Client: The target is a DUF2513 domain-containing protein from Nitrospira: MTMSIAIDRAHIQRVLTALRERGTRCPLESIEGLCSDLTTDQIFLAVDYLTRKGQVCLTLDTDRNYWVQA

The starting nanobody, numbered sequentially rather than by an antibody scheme, is: QWQLVESGGGLVQAGGSLRLSCTASGFTFSDYATGWYRQTAGNEREWVAFIIVGDVLKYADSVKGRFTISRDNAKNTVYLQMNSLKPEDTAVYYCATLNDDENLELSWGQGTPVTVSS

Predicted starting complex, target first:
Amino acid sequence: MTMSIAIDRAHIQRVLTALRERGTRCPLESIEGLCSDLTTDQIFLAVDYLTRKGQVCLTLDTDRNYWVQA
Amino acid sequence: QWQLVESGGGLVQAGGSLRLSCTASGFTFSDYATGWYRQTAGNEREWVAFIIVGDVLKYADSVKGRFTISRDNAKNTVYLQMNSLKPEDTAVYYCATLNDDENLELSWGQGTPVTVSS
């Protein structure tokens, strides 16, 4: 059975643009507020793609909080 | 050629537990976002849990505290430990991975049915 595409390039670009406009590192959980038009899975799949492609940097701090910066 | 094979579904009473497994062949799970979706009759598949880059784990609100996703890289296998099951958890559970990032398409297994009776 064929399923709908879970994310697309527009979702990827939407997340990347929001992170670039912020200009500073962003708590991973705060991206949902920046991209309230996207679902949680769309956001985290976009972050996964962007990080693996080297377009954003994902870091983990000493309190086990994740941060993302474009 | 890649494959995803889910197993571990079945019939369980409310309050019970099940552990679902998904084994990949033809690619390495840890190179891609991987997780679980579920689907009830007449509805679209709904996200349950993901492991993404950096081993970030994320859960849908409806399963937080009850379900745990994990990955065993030596076995190329992802698990979903489901505790405190409710009748609302009744669905076909699908393993999914974003291993086609050129087309941004999830690849899916065949599904493993879970029925939670009261």
């Amino acid at each position: 059975m064929t399923m709908s595409i879970a994310i697309d390039r527009a979702h990827i670009q939407r997340v990347l643009t929001a992170l670039r406009e912020r200009g500073t590192r962003c708590p991973l959980e705060s991206i949902e507020g920046l991209c309230s038009d996207l679902t949680t899975d769309q956001i985290f799949l976009a972050v996964d793609y962007l990080t693996r492609k080297g377009q954003v940097c994902l870091t983990l701090d000493t309190d086990r909080n994740y941060w993302v910066q474009a | 050629q890649w494959q995803l094979v889910e197993s571990g579904g079945g019939l369980v009473q409310a309050g019970g537990s099940l552990r679902l497994s998904c084994t990949a062949s033809g690619f390495t799970f840890s190179d891609y976002a991987t997780g679980w979706y579920r689907q009830t009759a007449g509805n679209e598949r709904e996200w349950v849990a993901f492991i993404i880059v950096g081993d970030v784990l994320k859960y849908a609100d409806s399963v937080k505290g009850r379900f745990t996703i994990s990955r065993d890289n030596a076995k190329n296998t992802v698990y979903l430990q489901m505790n405190s099951l409710k009748p609302e958890d009744t669905a076909v559970y699908y393993c999914a991975t974003l291993n086609d990032d050129e087309n941004l398409e999830l690849s899916w297994g065949q599904g493993t049915p879970v029925t939670v009776s009261s």

Consultant: All structures and binding outcomes here are computed, not measured.

Client: What does V53D do in the binder's CDR2?

Consultant: It is predicted to bind worse than the starting design. V53 rests against target D48, T51 and R52, with a backbone hydrogen bond to D48. Aspartate gives up these contacts and only grazes target L58. A negative charge is probably unwelcome so near the acidic D48.

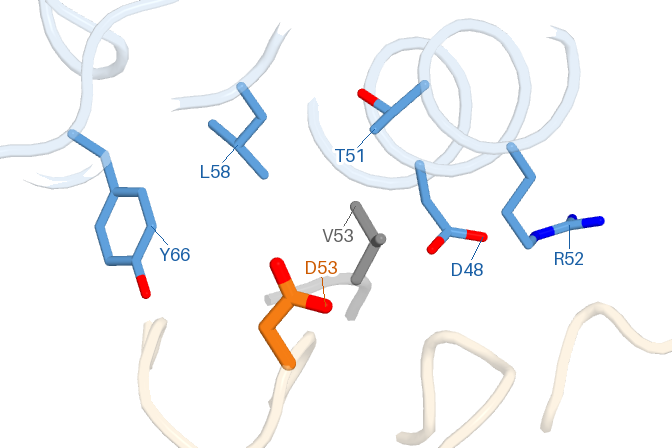
V53D with target D48, T51, R52, L58 and Y66; close-ups show old side chains in gray, new ones in orange and target residues in blue. In every panel, a dashed line is a polar contact in that particular model; only those that persist from model to model count as bonds in the text.

Client: What about I52R+L106T, in CDR2 and CDR3?

Consultant: This variant scores far below the start. The arginine forms a salt bridge with target D48, and the threonine hydrogen-bonds to the backbone of target I5. However, binder V53 loses its hold on D48, suggesting that the long arginine disturbs its neighbor's fit.

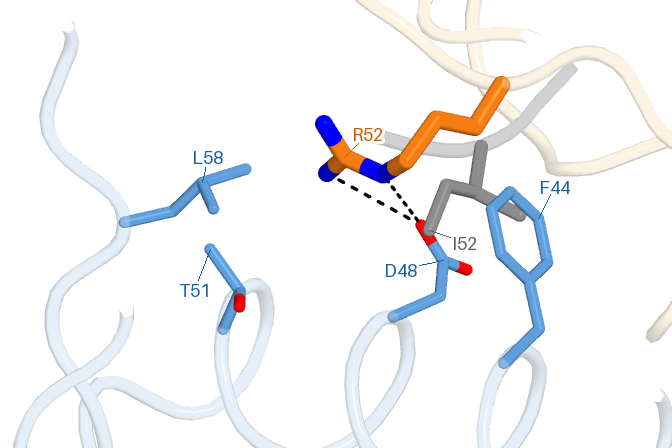
I52R with target F44, D48, T51 and L58.

Client: And N99R+E105G, both in CDR3?

Consultant: The modelled interface improves, making this the best design so far. Neither position has much target contact before or after, so the benefit may come from reshaping the loop. Binder D100 now hydrogen-bonds to target Y49 and binder L106 meets target L45, while binder D101 lets go of target Y49 and K53.

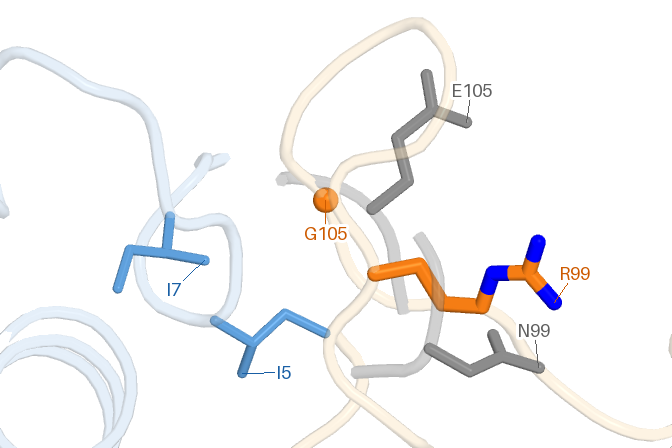
N99R+E105G with target I5 and I7.

Client: With those carried forward, how does L98V+D100E fare in CDR3?

Consultant: It ranks worse. Valine keeps the contact with target L45 and adds I7. D100 has a salt bridge to target R9 as well as its bond to Y49, and glutamate keeps neither. The charge is unchanged, so side-chain length may matter here.

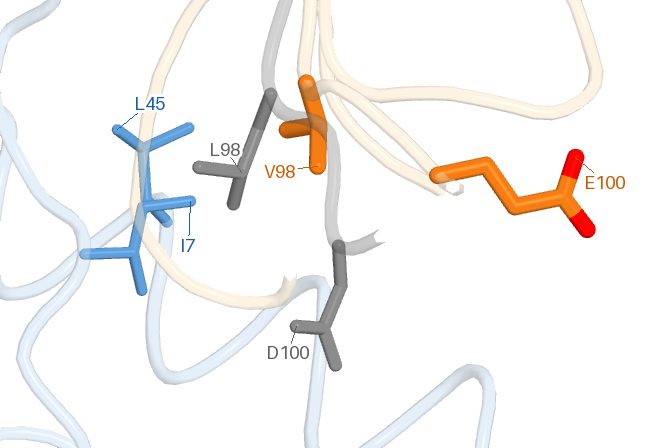
L98V+D100E with target I7 and L45, the old binder laid onto the new pose.

Client: What happens with V56W in CDR2 together with L104D in CDR3?

Consultant: V56W+L104D is strongly disfavored by the calculation. Tryptophan touches the same target residues as valine: L28, F44 and Y66. Binder L104 nestles among target D8, R9, I12 and Y49, which aspartate abandons for I7. Losing that hydrophobic packing is a plausible cause, though the tryptophan may contribute.

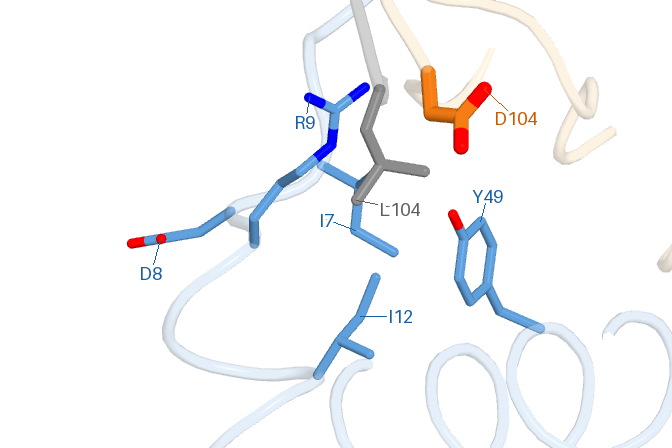
L104D with target I7, D8, R9, I12 and Y49.

Client: What does D100A do alone?

Consultant: It scores below the best design so far. Alanine still touches target Y49, but cannot hydrogen-bond to it or pair with target R9. This single mutation suggests that the aspartate's polar interactions are useful.

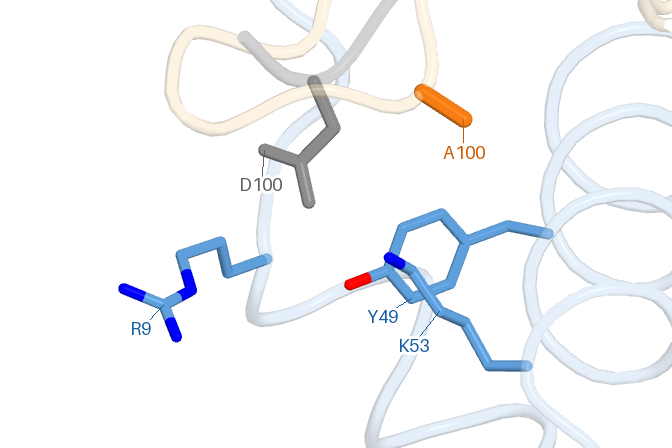
D100A with target R9, Y49 and K53.

Client: And D100V+L104E?

Consultant: The modelled interface deteriorates. Valine loses the bonds to target R9 and Y49 and merely brushes K53. Glutamate at binder position 104 lies against target I7 and Y49, but lacks leucine's contacts with D8, R9 and I12. Either loss could be responsible.

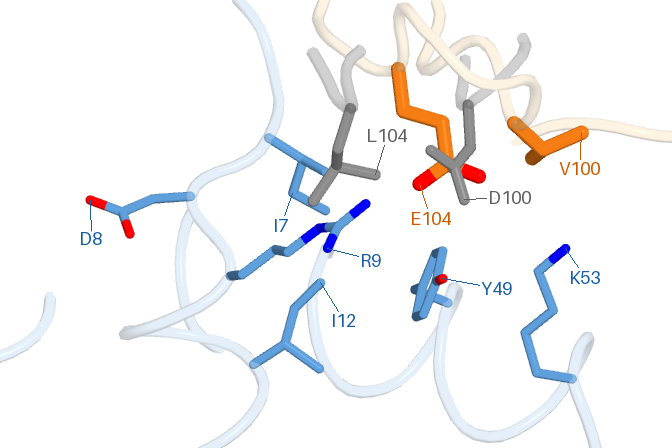
D100V+L104E with target I7, D8, R9, I12, Y49 and K53.

Client: Back in CDR2, how does I52M+V53N compare?

Consultant: It is predicted to bind much worse. Methionine retains target F44 and D48 and also reaches V47, but asparagine loses valine's contacts with target D48, T51 and R52. The resemblance to V53D suggests that even an uncharged polar group fits poorly there.

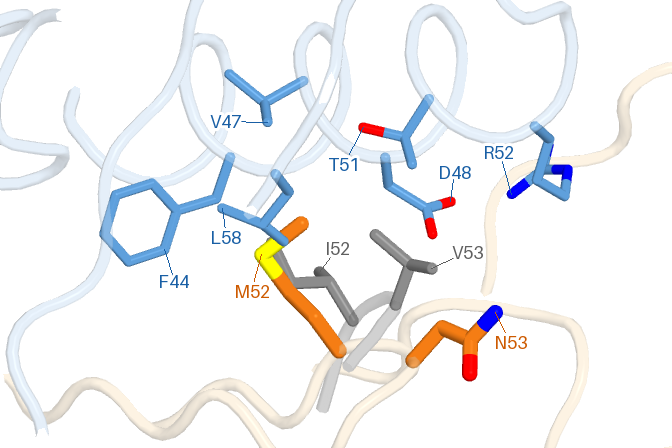
I52M+V53N with target F44, V47, D48, T51, R52 and L58.

Client: What about D55W+V56T in the same loop?

Consultant: That pair ranks far worse. Binder position 55 only skims target Y66 with either side chain. Threonine keeps Y66 but loses valine's contacts with target L28 and F44. The two are similar in size, so the hydroxyl may suit this hydrophobic patch poorly, although its effect is not isolated.

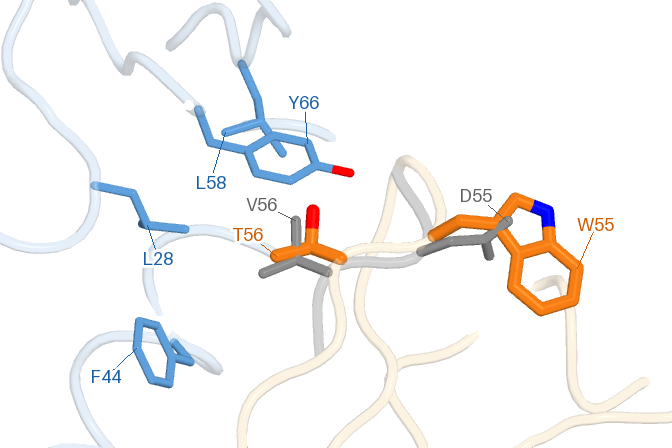
D55W+V56T with target L28, F44, L58 and Y66.

Client: How does V56F+L106G do?

Consultant: The calculation disfavors it. Phenylalanine keeps valine's partners and adds target E29. Glycine removes the CDR3 side chain that covers target L45, and binder F50 also leaves L45. Uncovering that leucine may outweigh the added contact.

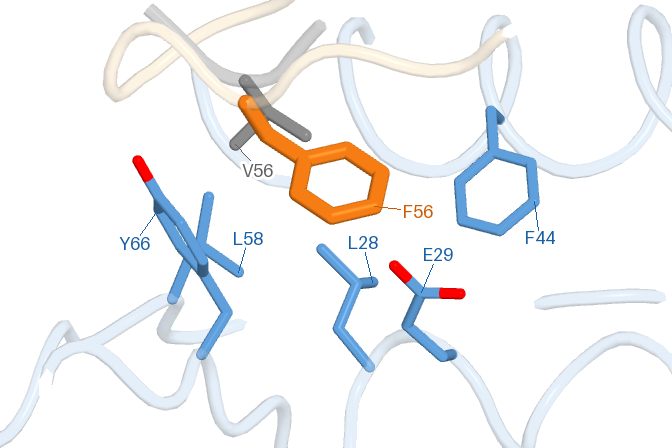
V56F with target L28, E29, F44, L58 and Y66.

Client: And V53E+V56W?

Consultant: It scores far below the best design so far. The binder cannot be placed reliably, so there are no new contacts to interpret. Repulsion between the glutamate and target D48 would fit the V53D result, but that is conjecture.

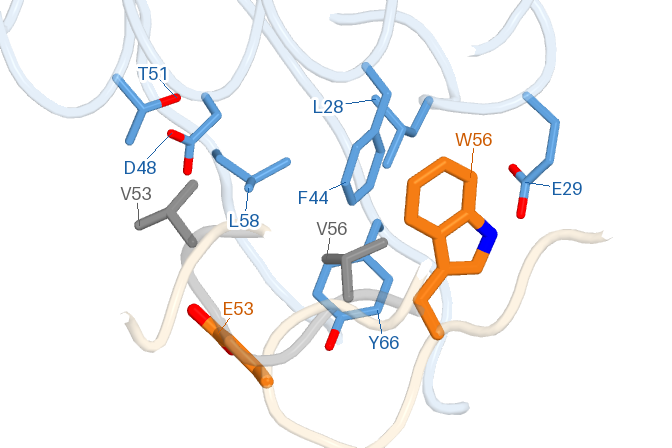
V53E+V56W with target L28, E29, F44, D48, T51, L58 and Y66.

Client: What does K58L do in the binder's CDR2?

Consultant: It is predicted to bind better and joins the best design so far. Lysine lies against target T40 and F44, whereas leucine touches only F44. Binder W47 and F50 also close in on that ring as binder I52 leaves it. A more hydrophobic setting for F44 may explain the gain, despite binder G54 losing its backbone bond to target Y66.

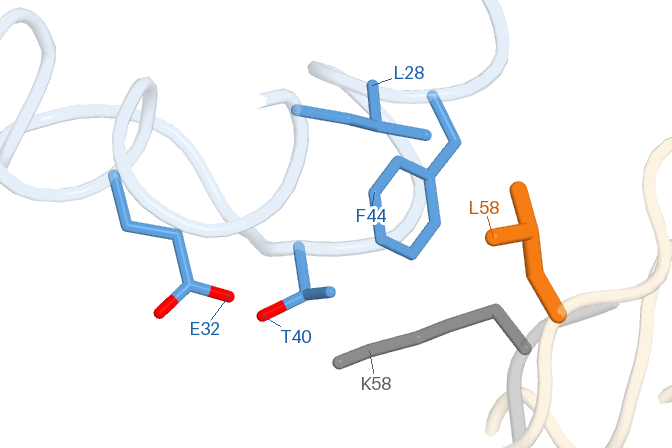
K58L with target L28, E32, T40 and F44.

Client: On that background, what about I52N?

Consultant: The modelled interface deteriorates sharply. Isoleucine sits against target D48, while asparagine makes only glancing contact with target D48 and L58. The hydrogen bonds from binder V53 to target D48 and binder Y37 to target D41 also disappear. Isoleucine probably helps seat the surrounding interface.

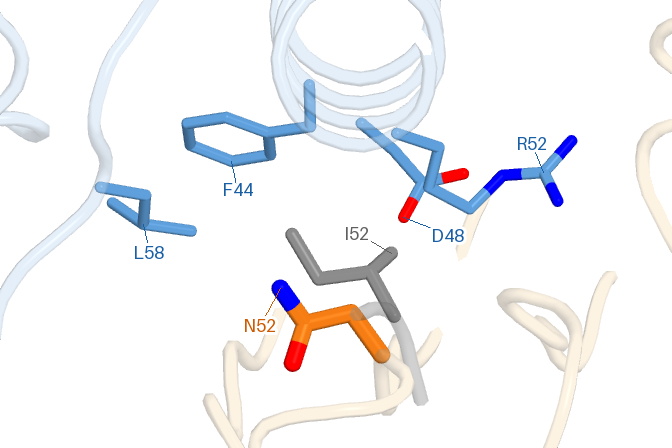
I52N with target F44, D48, R52 and L58.

Client: And D31Q, in CDR1?

Consultant: It ranks about the same, so D31 stays. Both residues hydrogen-bond to target R52 through their backbone, which probably explains why the side chain matters little.

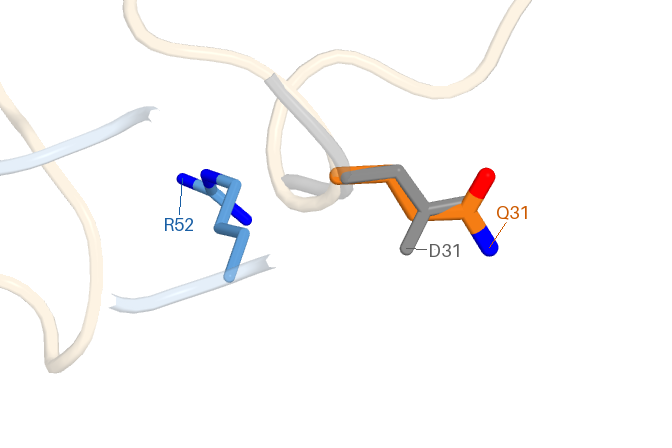
D31Q with target R52.

Client: How does F50L+G54L fare in CDR2?

Consultant: It scores above the best design so far, and both mutations are carried forward. Binder L50 keeps target F44 and L45 while releasing D41. Where glycine has no stable contact, binder L54 lies against target L58, T59 and Y66 and restores the backbone bond to Y66. Covering this strand surface is a likely benefit, though the mutations are not tested separately.

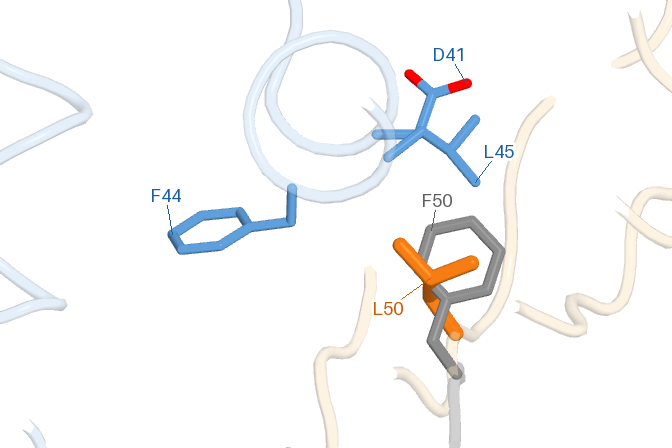
F50L with target D41, F44 and L45.

Client: What about Y32D+L98D, in CDR1 and CDR3?

Consultant: This variant is predicted to bind worse. Binder position 32 hardly reaches target R52 either way. At binder position 98, aspartate trades leucine's contact with target L45 for I7 and sits near target D48, where like charges probably repel.

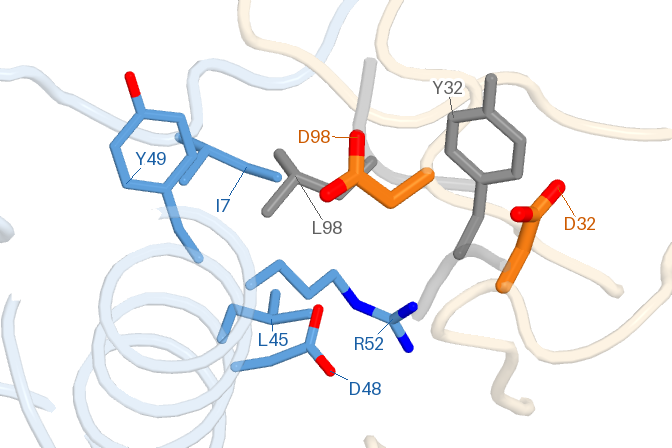
Y32D+L98D with target I7, L45, D48, Y49 and R52.

Client: And I52L+L98D?

Consultant: It ranks far worse. Leucine keeps isoleucine's partners, target F44 and D48. The aspartate again lies near D48, and although it forms a salt bridge with target R52, binder S30 and D31 lose their backbone bonds to that arginine. The contacts do not show how much the change in shape at binder position 52 contributes.

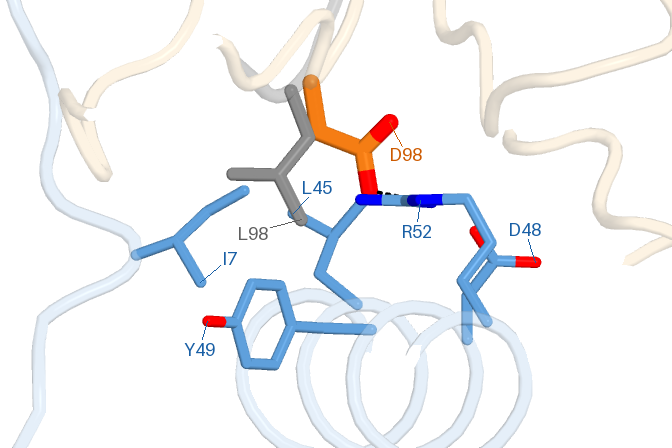
L98D with target I7, L45, D48, Y49 and R52.

Client: What happens with L54F+L58V in the binder?

Consultant: The ranking is essentially unchanged, and both leucines stay. Valine still meets target F44. Phenylalanine keeps target L58 but exchanges T59 and Y66 for T51. These positions seem to accept hydrophobic side chains of different sizes.

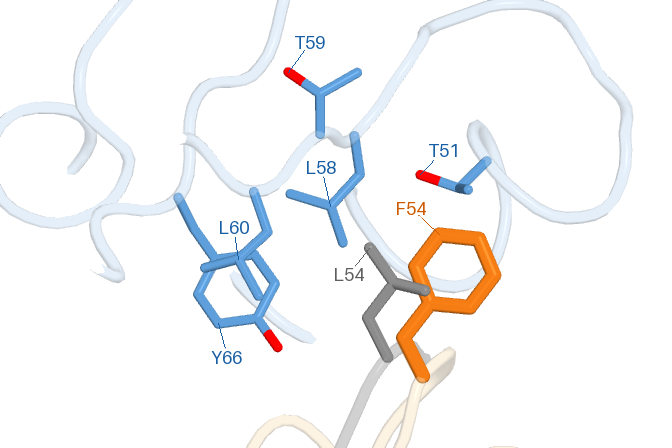
L54F with target T51, L58, T59, L60 and Y66.

Client: How does V56L+L104W compare?

Consultant: It scores about level and is not kept. Leucine retains valine's contacts with target L28 and Y66, and tryptophan covers target D8, R9, I12 and Y49 while adding I7. Binder D100 swaps its bonds to target R9 and Y49 for a salt bridge to K53. The extra bulk appears tolerated without net benefit.

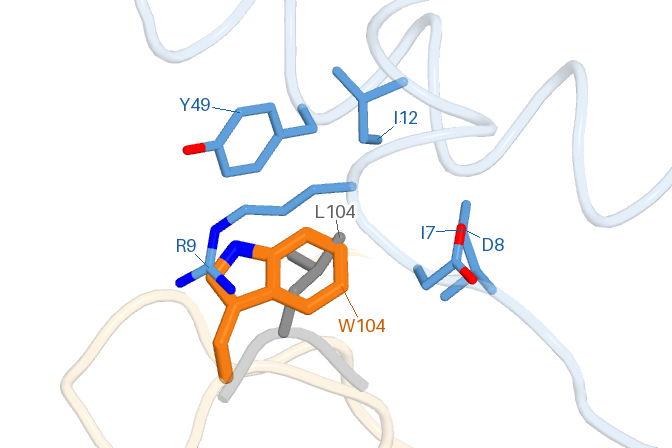
L104W with target I7, D8, R9, I12 and Y49.

Client: Which design is best overall?

Consultant: The one carrying F50L+G54L+K58L+N99R+E105G, which ranks far better than the start and has a confidently predicted interface: QWQLVESGGGLVQAGGSLRLSCTASGFTFSDYATGWYRQTAGNEREWVALIIVLDVLLYADSVKGRFTISRDNAKNTVYLQMNSLKPEDTAVYYCATLRDDENLGLSWGQGTPVTVSS

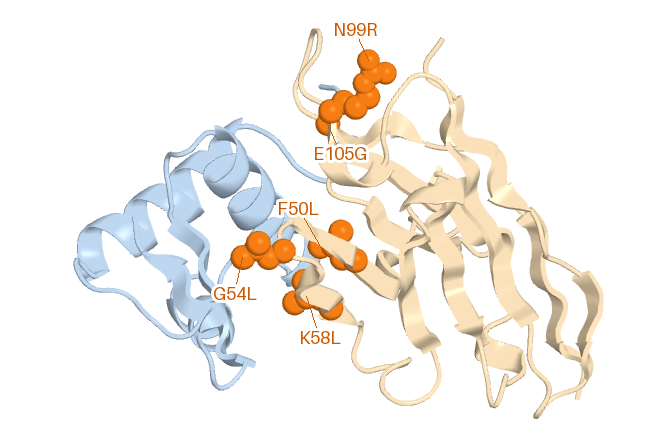
The whole final complex, with the target pale blue, the binder pale orange and side chains that differ from the start as orange spheres.

Client: What does this target want from a binder?

Consultant: The predictions favor a hydrophobic CDR2. Binder L50, I52 and L58 gather around F44 on a target helix, V53 fits against target D48, T51 and R52, and binder L54 and V56 cover the patch around target Y66. Isoleucine at 52 and valine at 53 look especially worth keeping, while 54, 56 and 58 appear to allow some hydrophobic alternatives.

In CDR3, they favor leucines at 98 and 106 against target L45, a large hydrophobic residue at 104 near target I12 and Y49, and aspartate at 100 within reach of target R9 or K53. The binder's R99 and G105 are favored as a pair, probably indirectly. Framework Y37 and W47 meet target D41, and the backbones of binder S30 and D31 bond to target R52.

Variants with polar or charged residues at binder positions 52, 53 or 56, acids at 98 or 104, or replacements for D100 or L106 are disfavored, though much of that evidence comes from paired mutations. In these predictions, a new salt bridge around target D48 or R52 does not make up for disturbing the packing and backbone bonds already there.